The binder covered a largely helical surface of a DUF3806 domain-containing protein from Actinomycetes, where a cluster of glutamates lay beside a patch of aliphatic and aromatic side chains. All structures and binding effects described here were estimated by computation and would have to be confirmed by experiment.

Target sequence: MTSAYSGRPLRLPVPPTALNMTALAMEASRSVEANTGKPLSFAIGSVAEVDGYLGEIREEVGGSDELAELVLKFGAYLGEMIVRHKGGTWADAPAEFDGWPVVQLPSGYWADPIGKAFKRVDNGSEDSIISFVDVLADLGQTKPQRRFHLFKRRV

The binder was a 124-residue nanobody, which began as: QVQLVESGGGLVQAGGSLRLSCAASGFTVSRYIVGWYRQAPGKQRELVAAITSSGSTDYGDSVKGRFTISRGNAKNTVYLQMNSLSVEDTAVYYCARRSWLPFIVPNEDLKYYWGQGTQVTVSS

Predicted starting complex, target first:
């Protein structure tokens, strides 16, 4: 698979900033409803549904580039899930990292749900998102094991 | 890659029945809206039946009560049972799933993955 996101300009209804992440998460729910007949519910079980859709996007187009807007919206959905279920706040990436918005957790770590969504499409099932949501509760209480794209802010 | 392959069409007398099959590959049929459409000569393609991920169904008005959409998850296949056929049901029948492409903004053109179609001909 060589069709990873090329960095091309994204056609989004709003700019992909921290302020707009909830709106983009709702756009993901609408896209799912249009294709499946059922909106994403923001219940914790919907993470497995999103993992399935990201896997099928990979099978459909071979990588994230052709559907990068949709993959970003699924990432926004996953971050919104973290905000609603685990606490946290959307933040634009620190300027030195020049990336997508991230979720700052109450523990002081950062989650990169948009980056995880792209990796799930580009790398396949070894980057499953299901454990991402389950593990986030542990970061505030235990020493981290290997986890994708979590950052610690200085306190 | 997404593929849809229809089968089961043919010539049938009015009042008869046919069952169409749509074998899918590249996606799980139970996750998506999958529909049957038809196009008669000189007419636009129209919805016949659709089944959602939850199993809810919808039918075109002219086929309600006569046609039944269902799916077989083990075979990744969607079926259309067509009973009480009449000459007005003569058409090419297509299986379809909505593409994720293109999708981004509210007024985007609707795109589908289509099968090749299967001809149903009802003789009087």

Numbering runs sequentially along each chain, without an antibody scheme, and every mutation belongs to the binder. In the starting model, the first binding loop, CDR1, gathered Thr28, Arg31 and Tyr32 around target Glu56, while its Ile33 lay along target Asn35, Thr36 and Gly37. Ser53 of CDR2 hydrogen-bonded to the backbone of target Thr36. From CDR3, Arg97 and Tyr113 met target Glu60, and Trp100 rested on the hydrophobic patch. This design served as the first running best.

With Arg31His, Arg97His and Phe103Arg, the binder was predicted to end up binding far worse. Arg31 and Arg97 had formed salt bridges with target Glu56 and Glu60, respectively, whereas the mutant could not be placed reliably on the target. Histidine is shorter than arginine and mostly uncharged at neutral pH, so lost charge pairing was a plausible cause, although the mutations were not separated.

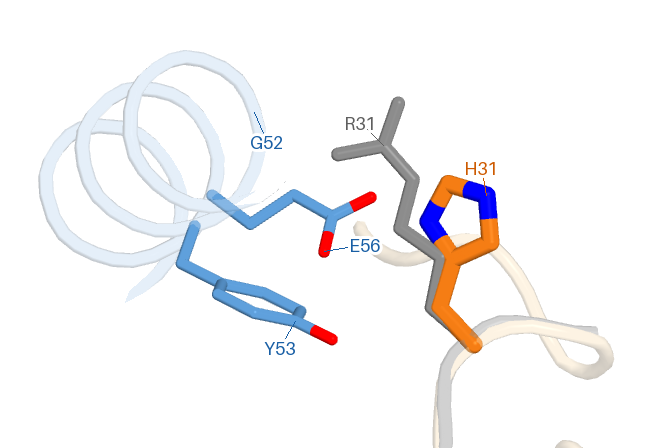
Arg31His near target Gly52, Tyr53 and Glu56, with the old side chain in gray, the new one in orange and target residues in blue. In every panel, a dashed line is a polar contact in that particular model; the text counts only contacts that most of the models share.

In the computational screen, Tyr32Leu, Ile33Asn and Phe103Ile together were predicted to weaken binding greatly, and no dependable complex emerged. Tyr32 had hydrogen-bonded to target Glu56, which a leucine side chain cannot do. Asparagine also put a polar amide where Ile33 had packed against target Asn35 through Gly37. Either change could have contributed, as could the one at position 103.

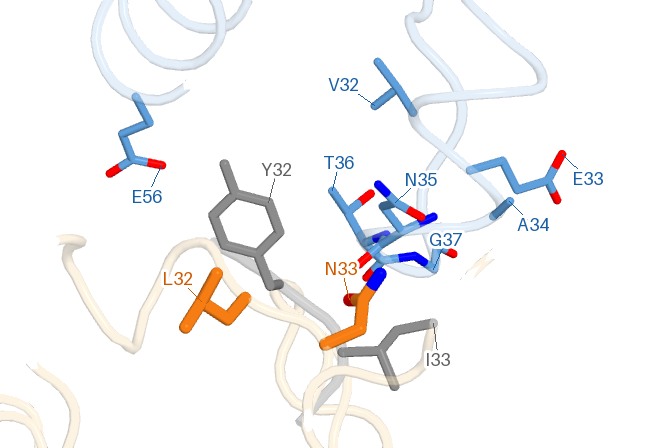
Ile33Asn and Tyr32Leu, overlaid on the earlier pose, with target Val32 through Gly37 and Glu56.

Ile33Met, Arg97Lys and Arg98Asn, when placed in the running best, shifted predicted binding unfavorably. Lys97 preserved the salt bridge to target Glu60, and Asn98 added a hydrogen bond to the backbone of target Ala34. Met33 kept its backbone bond to target Asn35 but packed only against Thr36. The binder also moved, and its Ser53 stopped packing against that threonine. The lost packing may have outweighed the new bond.

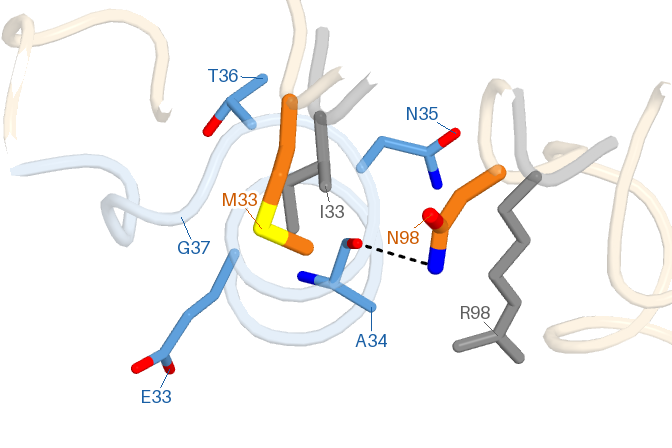
Ile33Met and Arg98Asn beside target Glu33 through Gly37.

As for Arg31Asn, Tyr32His and Ile33Asp, the binder ended up with far worse modelled binding and no well-defined position on the target. This mutant removed the CDR1 charge that had paired with target Glu56, shortened the neighboring hydrogen-bond donor and brought a carboxylate toward an acidic surface. All were plausible liabilities, but their shares could not be distinguished.

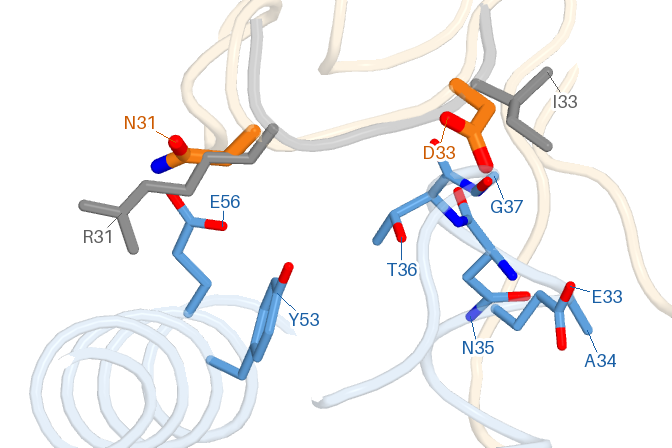
Ile33Asp and Arg31Asn, overlaid on the earlier pose, with target Glu33 through Gly37, Tyr53 and Glu56.

The single mutation Phe27Leu was predicted to weaken binding. Both side chains only grazed target Glu56. Elsewhere, binder Val2 lost its packing against target Glu60, while binder Arg98 and Phe103 gained contacts around target Ala34. These exchanges did not clearly explain the result; the aromatic ring may have helped to support the shape of CDR1.

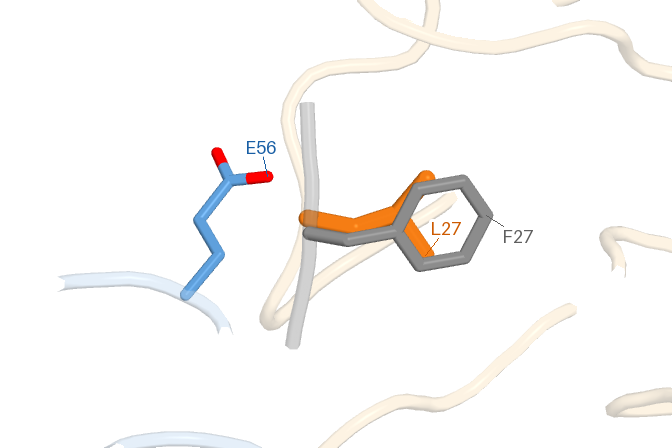
Phe27Leu near target Glu56.

Arg31Glu, placed alone in the running best, shifted computed binding very unfavorably, leaving no trustworthy arrangement of the two proteins. The arginine had packed against target Gly52, Tyr53 and Glu56, with a hydrogen bond to the glycine backbone and a salt bridge to the glutamate. Reversing its charge probably turned attraction into repulsion.

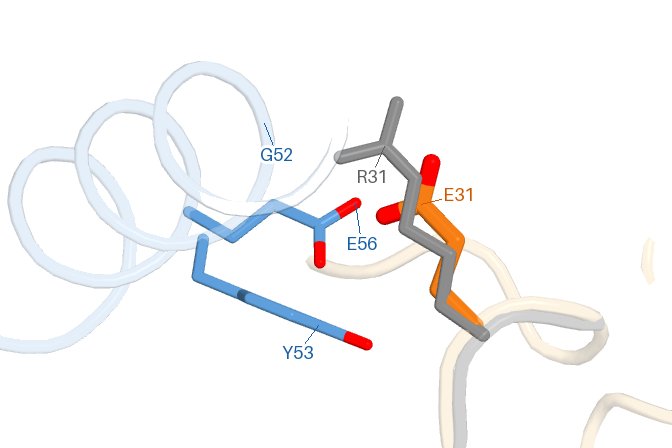
Arg31Glu, overlaid on the earlier pose, with target Gly52, Tyr53 and Glu56.

With Gly26Ala, Tyr32Ala and Ser99Asp, the binder was expected to bind far worse, and its placement became uncertain. Alanine lacked the ring and hydroxyl with which Tyr32 had engaged target Asn35 and Glu56. Gly26 and Ser99 had made only glancing contacts, but replacing them could have strained CDR1 or set a negative charge near target Glu60, so the tyrosine could not be blamed alone.

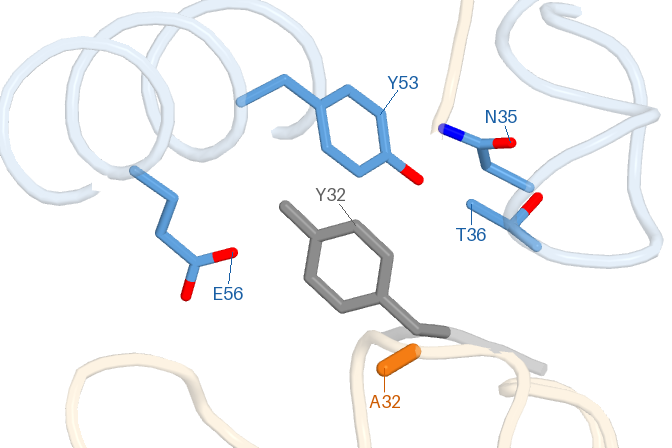
Tyr32Ala, overlaid on the earlier pose, with target Asn35, Thr36, Tyr53 and Glu56.

In the screen, Arg31Tyr, Trp100Phe and Phe103Trp were predicted to weaken binding sharply. No convincing complex was found. Besides removing the charge that faced target Glu56, this mutant shrank the ring at position 100, which had reached target Ser31, Val32, Asn35, Tyr53, Ile57, Leu70 and Phe74. Extra aromatic bulk at binder positions 31 and 103 apparently did not compensate.

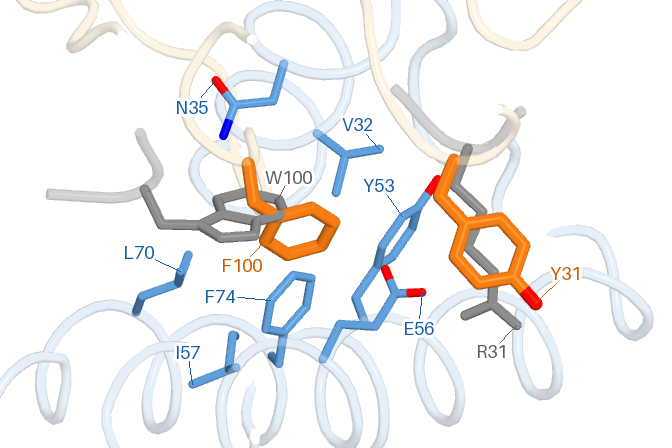
Trp100Phe and Arg31Tyr, overlaid on the earlier pose, with target residues including Tyr53, Glu56, Ile57 and Phe74.

Trp100Phe by itself, when introduced into the running best, caused a large unfavorable shift in predicted binding. The binder again lacked a reliable position, and here a single mutation was responsible. Phenylalanine is aromatic and hydrophobic, but its smaller ring probably could not span the patch that the fused rings of tryptophan had covered.

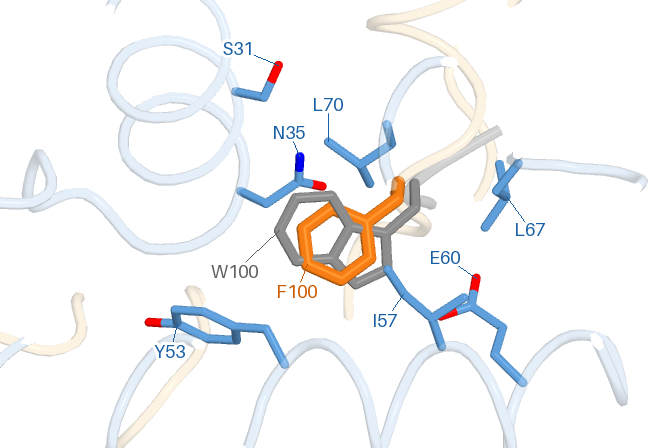
Trp100Phe among target residues including Asn35, Tyr53, Ile57 and Leu70.

As for Trp100Phe combined with Pro102Gly and Ile104Val, the binder ended up far worse in predicted binding, with no settled mode of attachment. Neither Pro102 nor Ile104 had touched the target consistently. Whatever flexibility glycine gave the loop, it seemed unable to make up for the missing tryptophan.

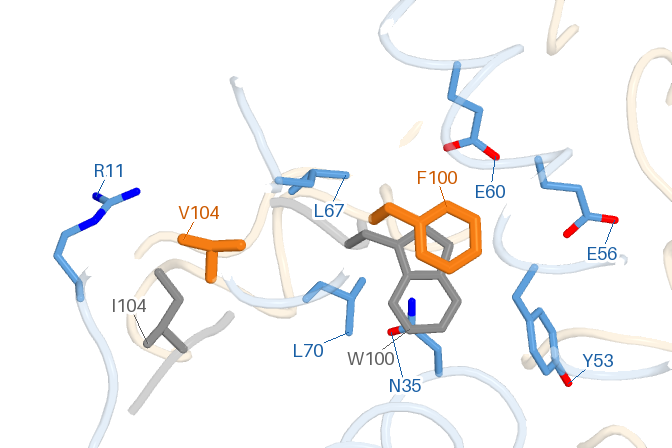
Trp100Phe and Ile104Val with target residues including Arg11, Asn35, Tyr53 and Leu70.

Trp100Tyr was computed to weaken binding severely, and it too gave no credible complex. Tyrosine can donate a hydrogen bond, as tryptophan can, yet it did not escape the fate of phenylalanine. Together, the two substitutions suggested that the hydrophobic patch required the size and shape of the indole ring.

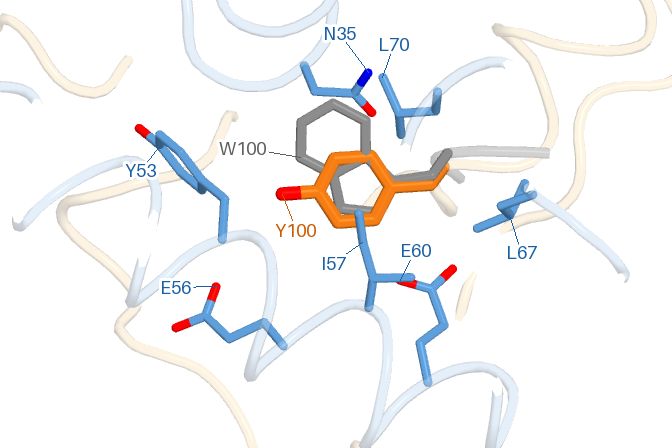
Trp100Tyr among target residues including Asn35, Tyr53, Ile57 and Leu70.

Thr28Lys, when placed in the running best, left predicted binding about where it was and was not kept. The hydrogen bonds from the threonine backbone and side chain to target Glu56 disappeared, and lysine merely brushed that residue. Those bonds therefore seemed dispensable, and a positive charge near a glutamate did not automatically produce a salt bridge.

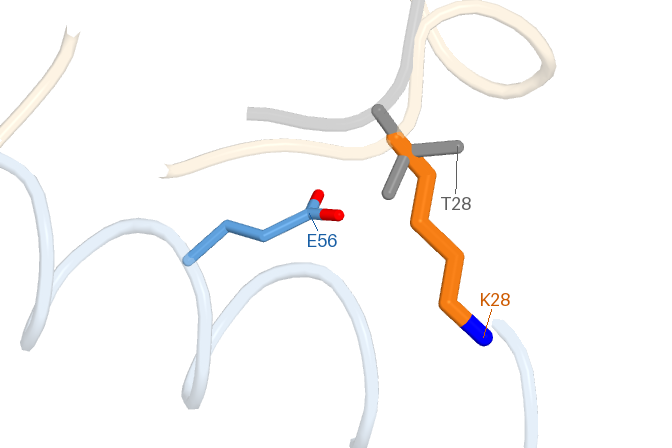
Thr28Lys near target Glu56.

With Ile104Leu, the binder ended up binding better in the model, and this mutant became the running best. Neither side chain made lasting contact with the target, and binder Thr28 lost its hydrogen bonds to target Glu56, so the contacts did not explain the gain. Leucine branches farther from the backbone than isoleucine and may have suited the conformation of CDR3 better.

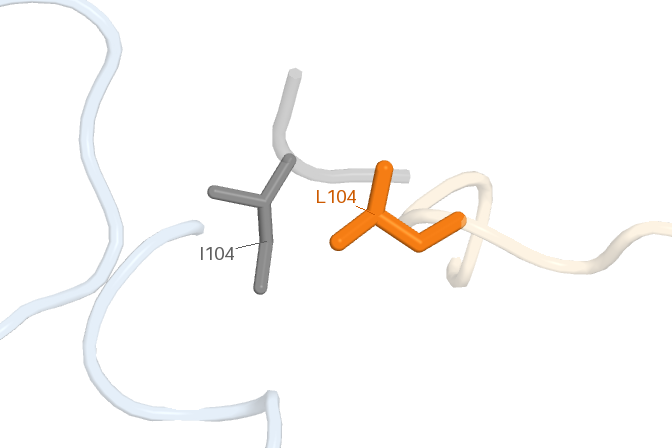
Ile104Leu, with the old binder overlaid on the new pose and no target residue near enough to draw.

In the screen, adding Leu101Arg, Phe103Pro and Asp109Glu was predicted to strengthen binding, and all three joined Leu104 in the running best. Leu101 had been packing against target Val61, whereas Arg101 formed salt bridges with target Glu60 and Glu66 and lay against the latter. Pro103 and Glu109 made no persistent target contact. Binder Thr28 regained its bonds to target Glu56, and binder Ser99 gained a hydrogen bond to target Glu60. The new charge pairing was an attractive explanation, but this mutant did not isolate it.

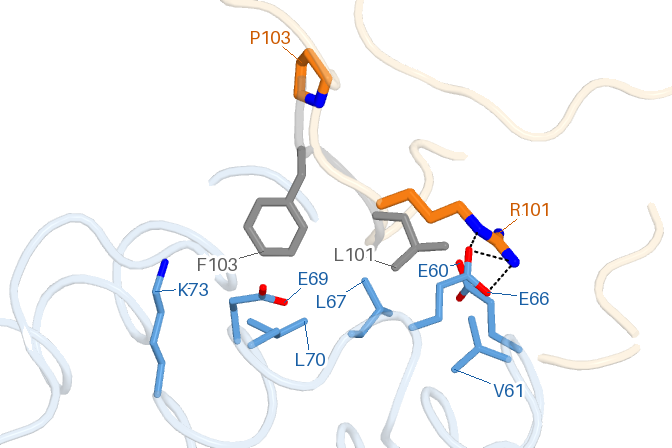
Leu101Arg and Phe103Pro with target residues including Glu60, Val61, Glu66 and Lys73.

Ile33Val, placed in this new running best, shifted computed binding unfavorably. Valine retained the backbone hydrogen bond to target Asn35 and the packing against Thr36, but no longer packed against Asn35 or Gly37. Methionine had lost the same contacts earlier, which suggested that this stretch of the target favored both the reach and the branching of isoleucine.

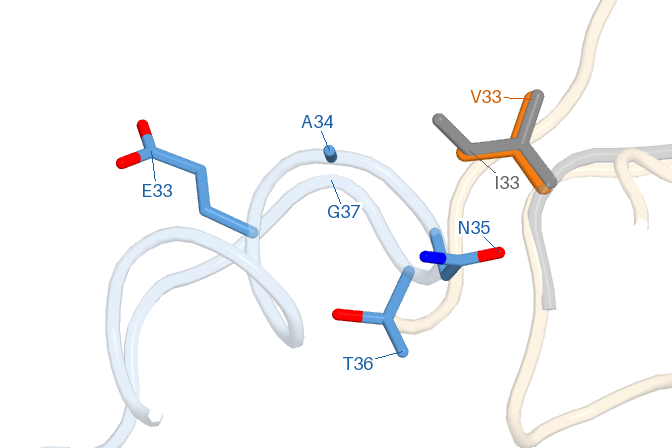
Ile33Val beside target Glu33 through Gly37.

As for Arg101Phe, the binder was predicted to bind worse. Phenylalanine lay against target Val61, Glu66 and Leu67 but gave up the salt bridges to Glu60 and Glu66. This single mutation supported the inference that charge pairing was worth more here than broader hydrophobic contact.

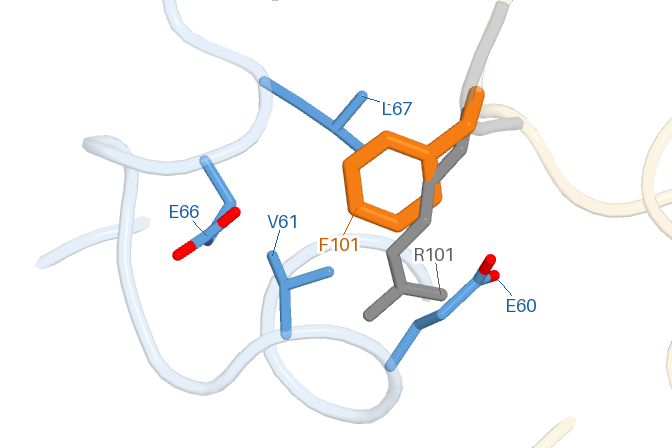
Arg101Phe with target Glu60, Val61, Glu66 and Leu67.

Ser54Asp was predicted to leave binding essentially unchanged and was not carried forward. Neither residue at this CDR2 position engaged the target steadily, although binder Phe27 gained packing against target Glu56. The added negative charge was probably tolerated because it lay outside the contact surface.

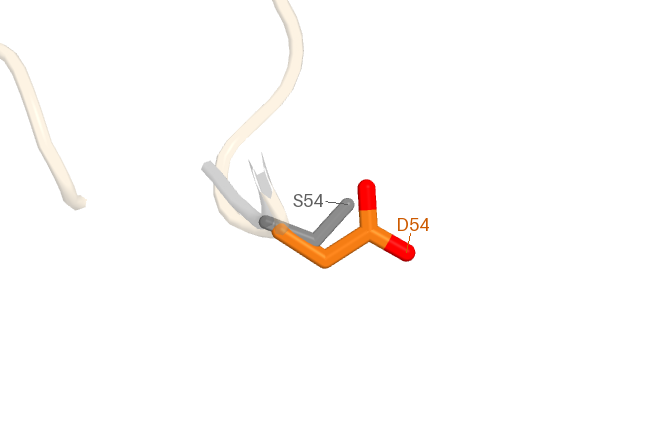
Ser54Asp, with no target residue near enough to draw.

Pro106Thr, when placed in the running best, left modelled binding about where it had been and was not retained. Neither side chain was in regular contact with the target, and this part of CDR3 apparently did not depend on the rigidity of proline.

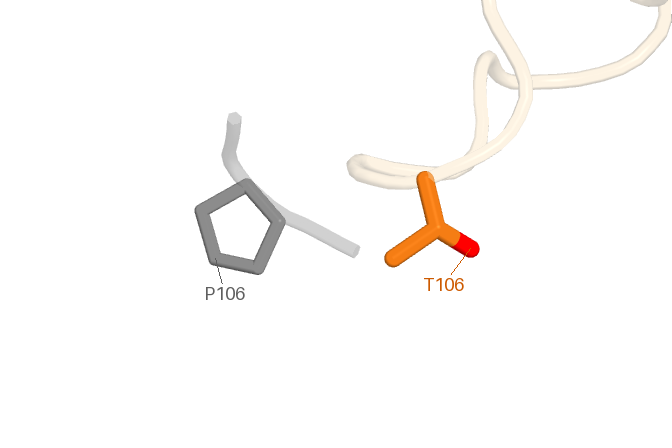
Pro106Thr, with the old binder overlaid on the new pose and no target residue within drawing range.

The best design overall carried Leu101Arg, Phe103Pro, Ile104Leu and Asp109Glu. It was predicted to bind far better than the starting nanobody, although its interface was modelled with only moderate confidence.

Final sequence: QVQLVESGGGLVQAGGSLRLSCAASGFTVSRYIVGWYRQAPGKQRELVAAITSSGSTDYGDSVKGRFTISRGNAKNTVYLQMNSLSVEDTAVYYCARRSWRPPLVPNEELKYYWGQGTQVTVSS

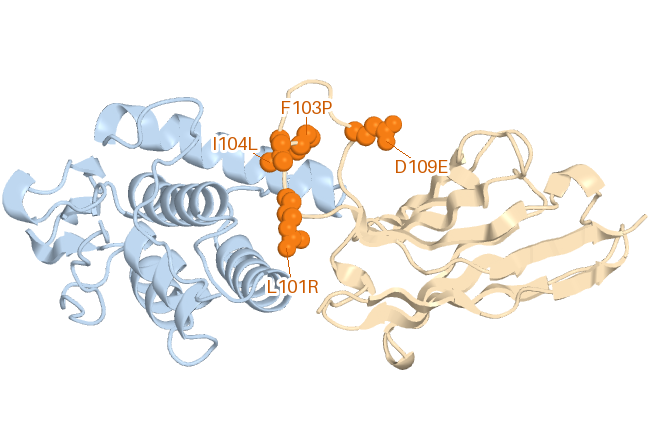
The whole final complex, with the target in pale blue, the binder in pale orange and the side chains that differ from the start as orange spheres.

Taken together, the predictions favored a binder that set a large aromatic side chain on the hydrophobic patch and met the neighboring glutamates with positive charges. Binder position 100 called for tryptophan, packed against target residues including Tyr53, Ile57, Leu70 and Phe74. Arginine was favored at position 31, facing target Glu56, and at position 101, facing target Glu60 and Glu66. Isoleucine suited position 33, along target Asn35 through Gly37. The best design also kept Tyr32 bonded to target Glu56 and Arg97 paired with target Glu60, although these were changed only in combinations, while the contacts of binder Ser53 and Tyr113 were never tested by mutation. Phenylalanine at binder position 27 and leucine at 104 were preferred despite little or no direct contact, perhaps for the sake of loop shape, and positions 28, 54 and 106 each tolerated the substitution tried.

The predictions argued against smaller rings at position 100, a negative charge at 31, an aromatic ring in place of the arginine at 101, and trimming the side chains at 27 or 33. They also disfavored every combination that removed Arg31 or Tyr32 from the group surrounding target Glu56.